Fitting an antibody Fv to a DUF2795 protein from Amycolatopsis

How does an antibody grip a surface where acidic and basic side chains sit beside runs of alanine and glycine? Charged groups give up water reluctantly unless they find a partner, while the smallest residues offer little beyond a methyl group and their backbone. That is the problem posed by our target, a DUF2795 domain-containing protein from Amycolatopsis.

Here is the target sequence: MPAPDRSSLEQHLAETDYPCGRDELLRRAAAAGGGDAVLGTLGGLTEGDRYENFDAVWEAVSAKHIGGAP

And here is the Fv we start from: VH: QVQLQQSGPRLVRPSQTLSLTCAISGDSLSSSKSAYSWIRQSPSRGLEWLGRTFPRIPGLNDYAVSVKSRITVNPDTSRNQFTLQLNSVTPEDTALYYCARDDLSRGRRGGDYLAYWGQGTLVTVSS VL: QSALTQPASVSGSPGQSITISCTGTSSDVGRLRGVNWYQQHPDKAPKVLLYEVSKRPSGVSSRFSGSKSGNTASLTISGLQAEDQADYHCSSVARSNSLVFGGGTKLTVL

This is the structural model for those sequences.
Amino acid sequence: MPAPDRSSLEQHLAETDYPCGRDELLRRAAAAGGGDAVLGTLGGLTEGDRYENFDAVWEAVSAKHIGGAP
Amino acid sequence: QVQLQQSGPRLVRPSQTLSLTCAISGDSLSSSKSAYSWIRQSPSRGLEWLGRTFPRIPGLNDYAVSVKSRITVNPDTSRNQFTLQLNSVTPEDTALYYCARDDLSRGRRGGDYLAYWGQGTLVTVSS
Amino acid sequence: QSALTQPASVSGSPGQSITISCTGTSSDVGRLRGVNWYQQHPDKAPKVLLYEVSKRPSGVSSRFSGSKSGNTASLTISGLQAEDQADYHCSSVARSNSLVFGGGTKLTVL
């Protein structure tokens, strides 16, 4: 599944109250009308991790789409 | 206009599974930004939220700790409805059960509110 | 014990203003990160009056207003009318993402 571009993901999470975890990102993206690509991408994040800001979310999403950091 | 119509049995015996269905009109479950919840009400416990499902994220369900081991809430987008299953019921599960559309607040954490409610189903658990 | 505490009952006369409190009583909901209020008439489903502390859905009278200070949210009903006689419930979201209700307040209009 193709990853959403950075700008699109950031817009879907524009109203997010950081820090937060995966489930909060999913709820926010769904409320913003996120499609299957956005929700699927965020759903791949680790449930227990916390993200301080959007840059941290983007780093985590990018790592998973590239096959994760060694 | 969104309407929620409940159906299901009104009498369930102890140890059985309570199953209720909530049919939605005026909204499409598959495209909805909302979550969908079950709530129950009894004289002794008042209103008690049980759980919710997010139809666009089927794997993301939230359940109340008190029932988490026994509850399942499932969307059925093809029939535009969602269900409650509560296993191993006891008389303490006797209550008036409601389904509701759970609207996510824009721009805020914890802003979920129950915008539309079903008509309620009184379920009695007894021999 | 409910994590949100409401008075069991309040009363007022037509035309008066009344206030119903909702106080977070545990660390799980102590800051009230979004408080909703519901009105419930006898034998009816609850109806949302306010969300996000003070926002009114379309069709809800401006006589209903809400506020929050610290761990306590308040619902104020101004210009009290006979049809305001009902049960009133507050709710909030716990850290576990559970929706939590207060014990409810019965409003009697004298």

Every structure and outcome here comes from prediction rather than experiment, so treat the effects on binding as informed guesses. Residues are numbered sequentially along each chain, not by an antibody scheme. In each round a script changes the best design so far, which we call the baseline. At the outset, the Fv cannot be placed on the target with any confidence.

Round one is VH R109D + VL N97D, and predicted affinity stays about level. Aspartates replace an arginine in CDR-H3 and an asparagine in CDR-L3, making both loops more negative. Neither version has a reliable pose, so we cannot assign partners to these residues, and we keep the starting design.

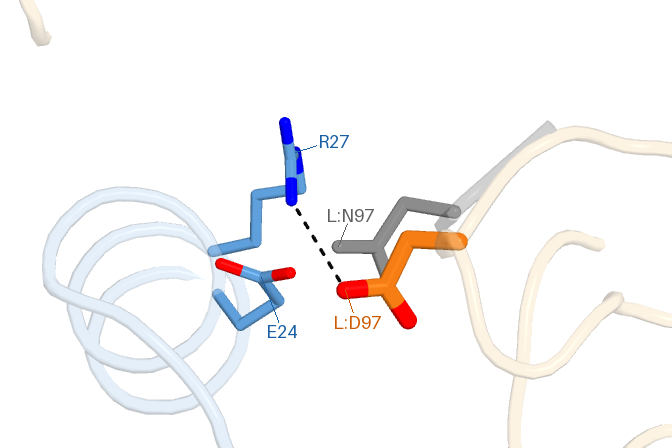
VL N97D near target Glu24 and Arg27, with the old binder laid onto the new pose, the old side chain in gray, the new in orange and target residues in blue. Each close-up shows one of several predicted models, with close polar atoms joined by dashes; the text goes by what most predictions agree on, which may be fewer bonds.

In round two we have VH R56L, and predicted affinity falls. Leucine removes a charge and several hydrogen-bond donors from CDR-H2. Perhaps the target has a use for those, but the placement is too uncertain to tell. VH Arg56 stays.

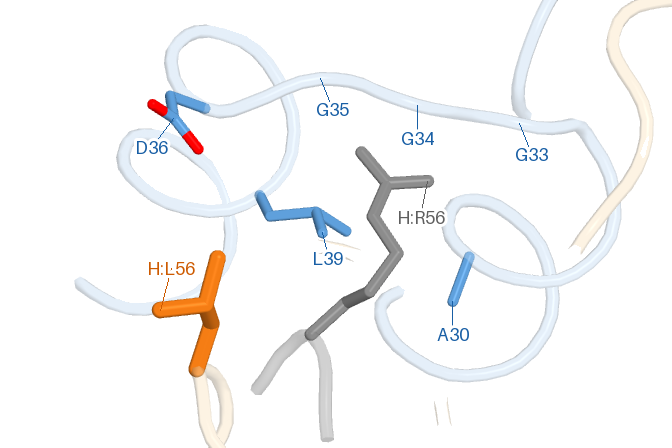
VH R56L with target Ala30, Gly33 to Gly35, Asp36 and Leu39.

Round three, VH S105T + VL N97Q, leaves predicted affinity much where it was. Each change adds a carbon while keeping the polar group, a hydroxyl in CDR-H3 and an amide in CDR-L3. No dependable pose emerges, and neither change is kept.

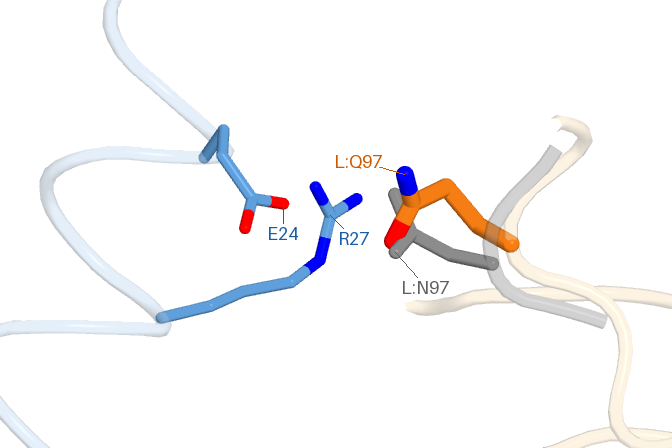
VL N97Q near target Glu24 and Arg27, with the old binder overlaid on the new pose.

For round four the change is VH R108K, and predicted affinity is essentially unchanged. Lysine preserves the positive charge in CDR-H3. Where the arginine could not be placed, the lysine just grazes target Glu15, apparently too lightly to matter. The baseline stands.

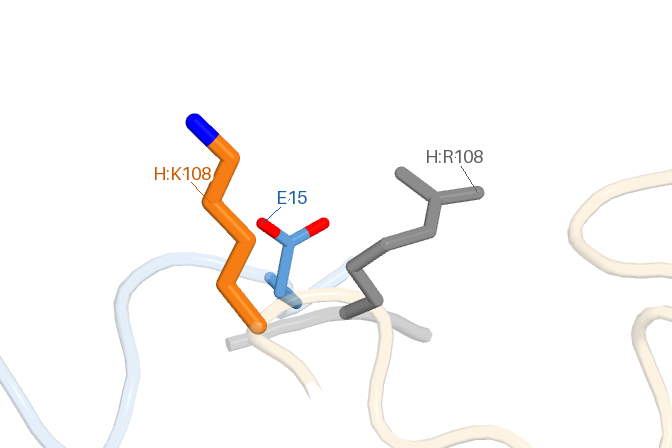
VH R108K beside target Glu15, with the old binder overlaid on the new pose.

Round five pairs VH L104F + VL N97H, and predicted affinity holds steady. Both CDR3 loops receive an aromatic ring, but the pose remains unresolved and we cannot say whether either ring finds a surface to lie against. We set both aside.

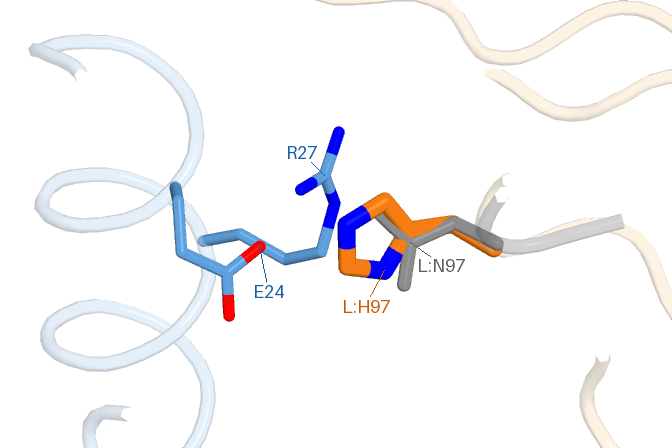
VL N97H near target Glu24 and Arg27, with the old binder superimposed on the new pose.

With VH F54E + VH R109E + VL N97W in round six, predicted affinity falls. CDR-H2 trades a ring for an acid, a CDR-H3 charge is reversed, and CDR-L3 gains a bulky indole. With no trustworthy contacts before or after, we cannot divide the blame, and all three are dropped.

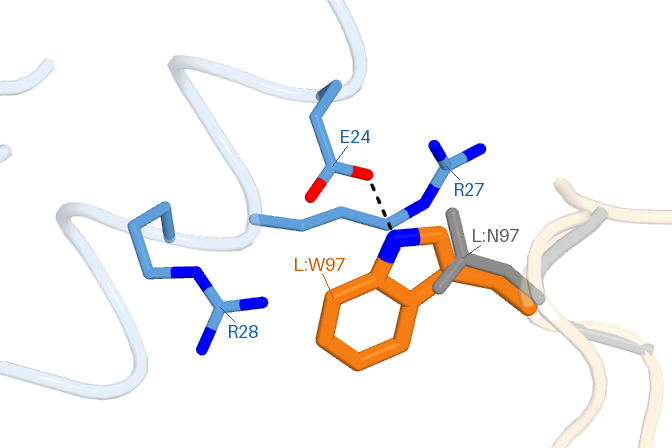
VL N97W near target Glu24, Arg27 and Arg28, with the old binder superimposed on the new pose.

Round seven brings VH I57V + L60R + L104V, and predicted affinity falls here too. Two hydrophobic side chains shrink and another becomes charged. Lost nonpolar surface is a plausible cause, though the uncertain poses cannot confirm it. We stay with the starting design.

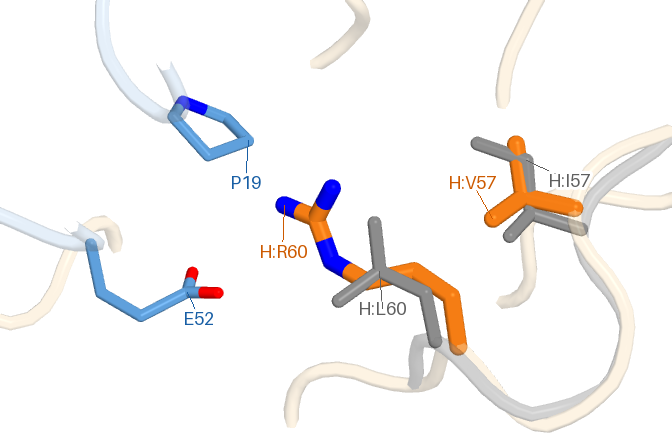
VH I57V + L60R with target Pro19 and Glu52, the old binder laid onto the new pose.

In round eight, VH L104E + R109K, predicted affinity falls. One CDR-H3 change puts a carboxylate in place of a hydrocarbon, while the other conserves a positive charge. The first is chemically more drastic, but there are no reliable contacts to explain the result. Neither goes forward.

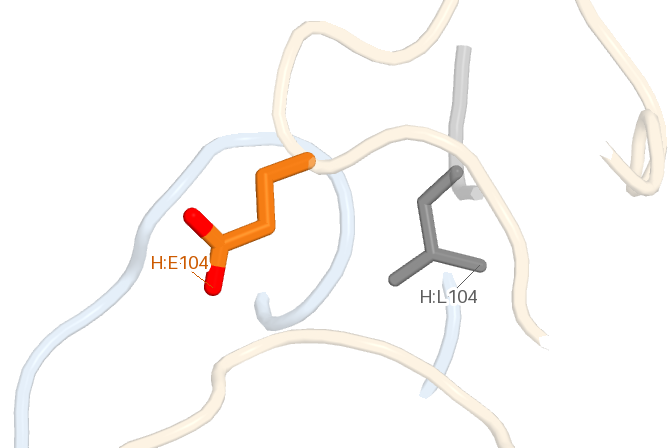
VH L104E, with the old binder laid onto the new pose and no target residue near enough to draw.

Round nine is VH K33R + R106P, and predicted affinity rises. We now have a pose we can read. VH Arg33, in CDR-H1, rests against target Gly33 in a glycine-rich loop, and VH Pro106 lightly brushes target Glu15, Arg28 and Ala31. Proline restricts the backbone and may steady CDR-H3, and removing an arginine may also ease the approach to target Arg28. We cannot credit either change alone, and both enter the baseline.

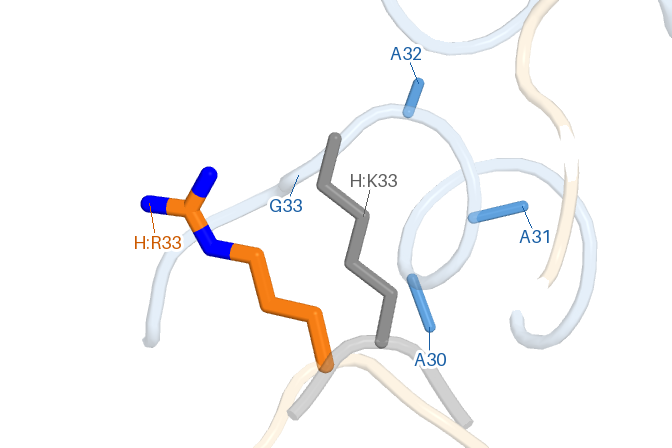
VH K33R with target Ala30, Ala31, Ala32 and Gly33.

Round ten makes the single change VH G107S, and predicted affinity rises. The glycine only skimmed target Glu15, and the serine does little more, skimming Glu15 and Arg28. The gains appear elsewhere: VH Ile57 settles against target Leu39, VH Leu104 meets target Ala30, and VH Arg108 forms a salt bridge with target Glu15. Serine is less flexible than glycine, so it probably acts by shaping the loop and seating other residues. We carry it forward.

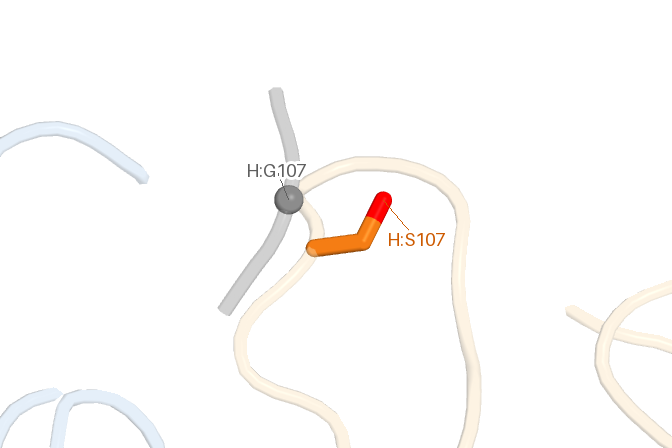
VH G107S, with no target residue near enough to draw.

With VH F54Y + Y113R in round eleven, predicted affinity rises. VH Tyr54 lies against target Arg27 as the phenylalanine did, and an aromatic ring is a good neighbour for a flat, cationic guanidinium. VH position 113 makes no lasting target contact in either form. Meanwhile VH Arg52 no longer sits close to target Arg27, and VH Arg108 loses its salt bridge to target Glu15. Relief of the repulsion between arginines may outweigh that loss, though we cannot tell which change is responsible. Both join the baseline.

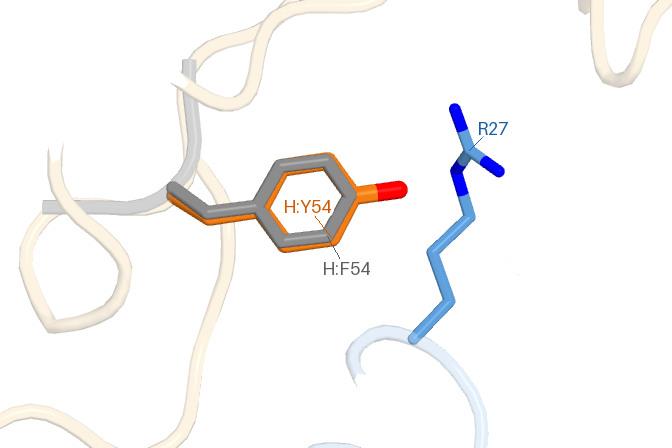
VH F54Y beside target Arg27.

Round twelve combines VH L29I + S34I + R108K, and predicted affinity rises. The two CDR-H1 positions have no persistent target contact before or after, yet nearby VH Arg33 gains a hydrogen bond to the backbone of target Ala32. VH Lys108 does what the arginine did, lying against target Glu15, hydrogen bonding to it through its own backbone, and forming a salt bridge with target Asp17. It now packs against Asp17 as well.

Recall that R108K alone was neutral in the starting design. The benefit here could come from a reshaped CDR-H1, from lysine fitting the now established interface, or from both. All three changes are kept.

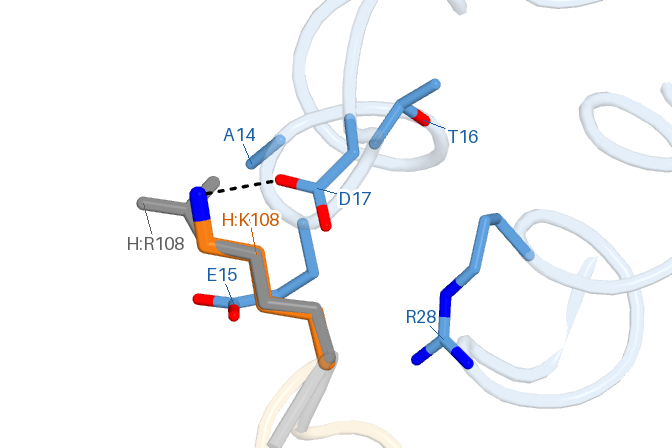
VH R108K with target Ala14, Glu15, Thr16, Asp17 and Arg28.

In round thirteen we have VH R56F + S107R, and predicted affinity falls sharply. In the baseline, VH Arg56 forms a salt bridge with target Asp36, and VH Ser107 sits at the fringe of target Glu15 and Arg28. After the changes, there is no longer a credible pose. Phenylalanine cannot replace the ion pair, which fits the decline with leucine in round two, but a long cation near target Arg28 could also do harm. We keep the baseline.

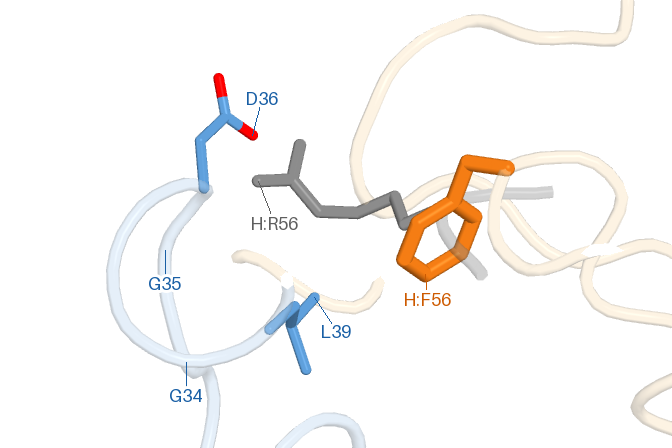
VH R56F with target Gly34, Gly35, Asp36 and Leu39.

Round fourteen, VH R33F + Y54D, gives a large fall in predicted affinity. VH Phe33 still rests on target Gly33, but its side chain cannot donate the hydrogen bond to target Ala32. VH Asp54 gives up the packing on target Arg27 and scarcely reaches Ala30. You might expect an acid to pair with that arginine, but no such bridge appears.

Instead the pose shifts. VH Arg56 leaves target Asp36 for Leu39 and the backbone of Gly34, VH Ile57 moves from target Leu39 to Arg27, and VH Leu104 loses target Ala30. The new contacts seem poor substitutes for the old, and both changes are discarded.

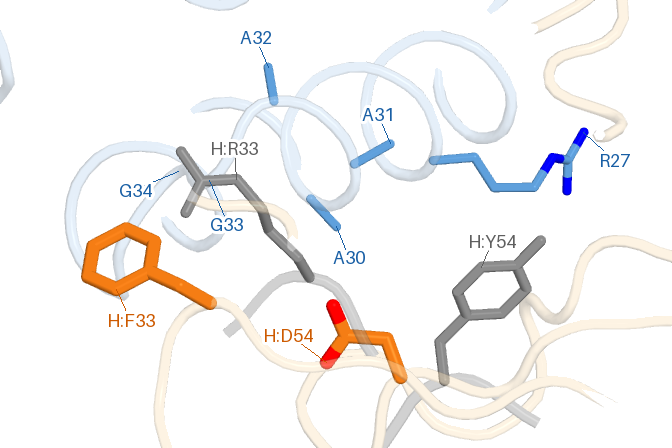
VH R33F + Y54D with target Arg27 and Ala30 through Gly34.

Round fifteen is VH L104F + VH P106R + VL V93Y, and predicted affinity falls steeply. VH Leu104 covered target Ala30 and Ala31, whereas phenylalanine keeps only Ala31. The backbone of VH Pro106 hydrogen bonded to target Arg28, whereas arginine makes only glancing contact with Glu15, Arg28 and Ala31. VL position 93 has no stable target contact either way. VH Lys108 also loses its backbone hydrogen bond to target Glu15, while VH Arg56 picks up target Leu39 and the Gly34 backbone. The pattern suggests that CDR-H3 sits less well, without singling out one change. None is retained.

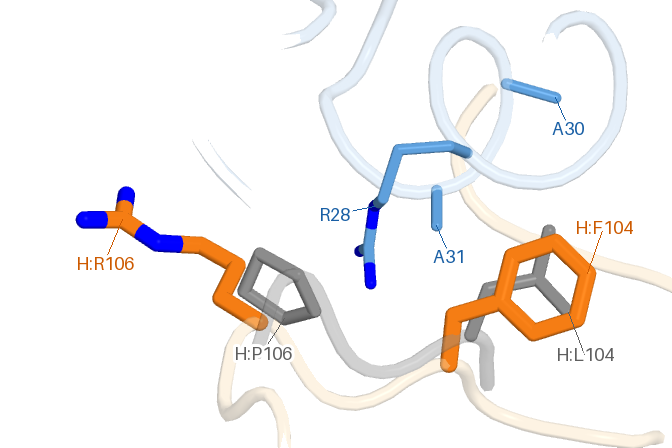
VH L104F + P106R with target Arg28, Ala30 and Ala31.

The best design is therefore the baseline from round twelve, carrying VH L29I + K33R + S34I + F54Y + R106P + G107S + R108K + Y113R with VL unchanged. Its predicted affinity is far above that of the start, and its interface is modelled with confidence.

Here is its sequence: VH: QVQLQQSGPRLVRPSQTLSLTCAISGDSISSSRIAYSWIRQSPSRGLEWLGRTYPRIPGLNDYAVSVKSRITVNPDTSRNQFTLQLNSVTPEDTALYYCARDDLSPSKRGGDRLAYWGQGTLVTVSS VL: QSALTQPASVSGSPGQSITISCTGTSSDVGRLRGVNWYQQHPDKAPKVLLYEVSKRPSGVSSRFSGSKSGNTASLTISGLQAEDQADYHCSSVARSNSLVFGGGTKLTVL

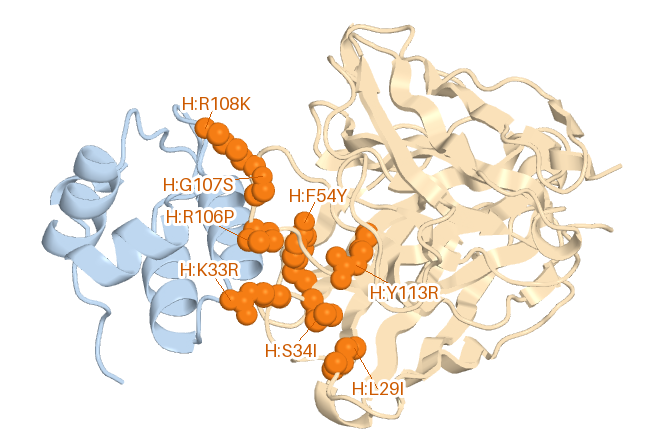
The whole final complex, with the target pale blue, the binder pale orange and side chains that differ from the start as orange spheres.

So what does this target want? The predictions favor charges placed opposite particular partners: VH Lys108 at the acidic loop bearing target Glu15 and Asp17, VH Arg56 at target Asp36, and the framework residue VH Asp62 at target Arg27. They favor an aromatic ring at VH position 54 against that same arginine, and aliphatic side chains along the helices, with VH Ile57 on target Leu26 and Leu39, VH Leu60 on target Asp23 and Arg27, and VH Leu104 on target Ala30 and Ala31.

Hydrogen bonds complete the modelled fit, linking VH Arg33 to the backbone of target Ala32, VL Asn97 to target Glu24, and the backbone of VH Ser105 and Pro106 to target Arg28. Next door, at VH position 107, serine is preferred to glycine.

The predictions argue against a hydrophobic replacement for VH Arg56. More tentatively, since these changes came in groups, they disfavor an acid at VH position 54, phenylalanine at VH position 33, replacing VH Leu104, and arginine at VH position 106 or 107, where the loop passes close to an arginine of the target's own.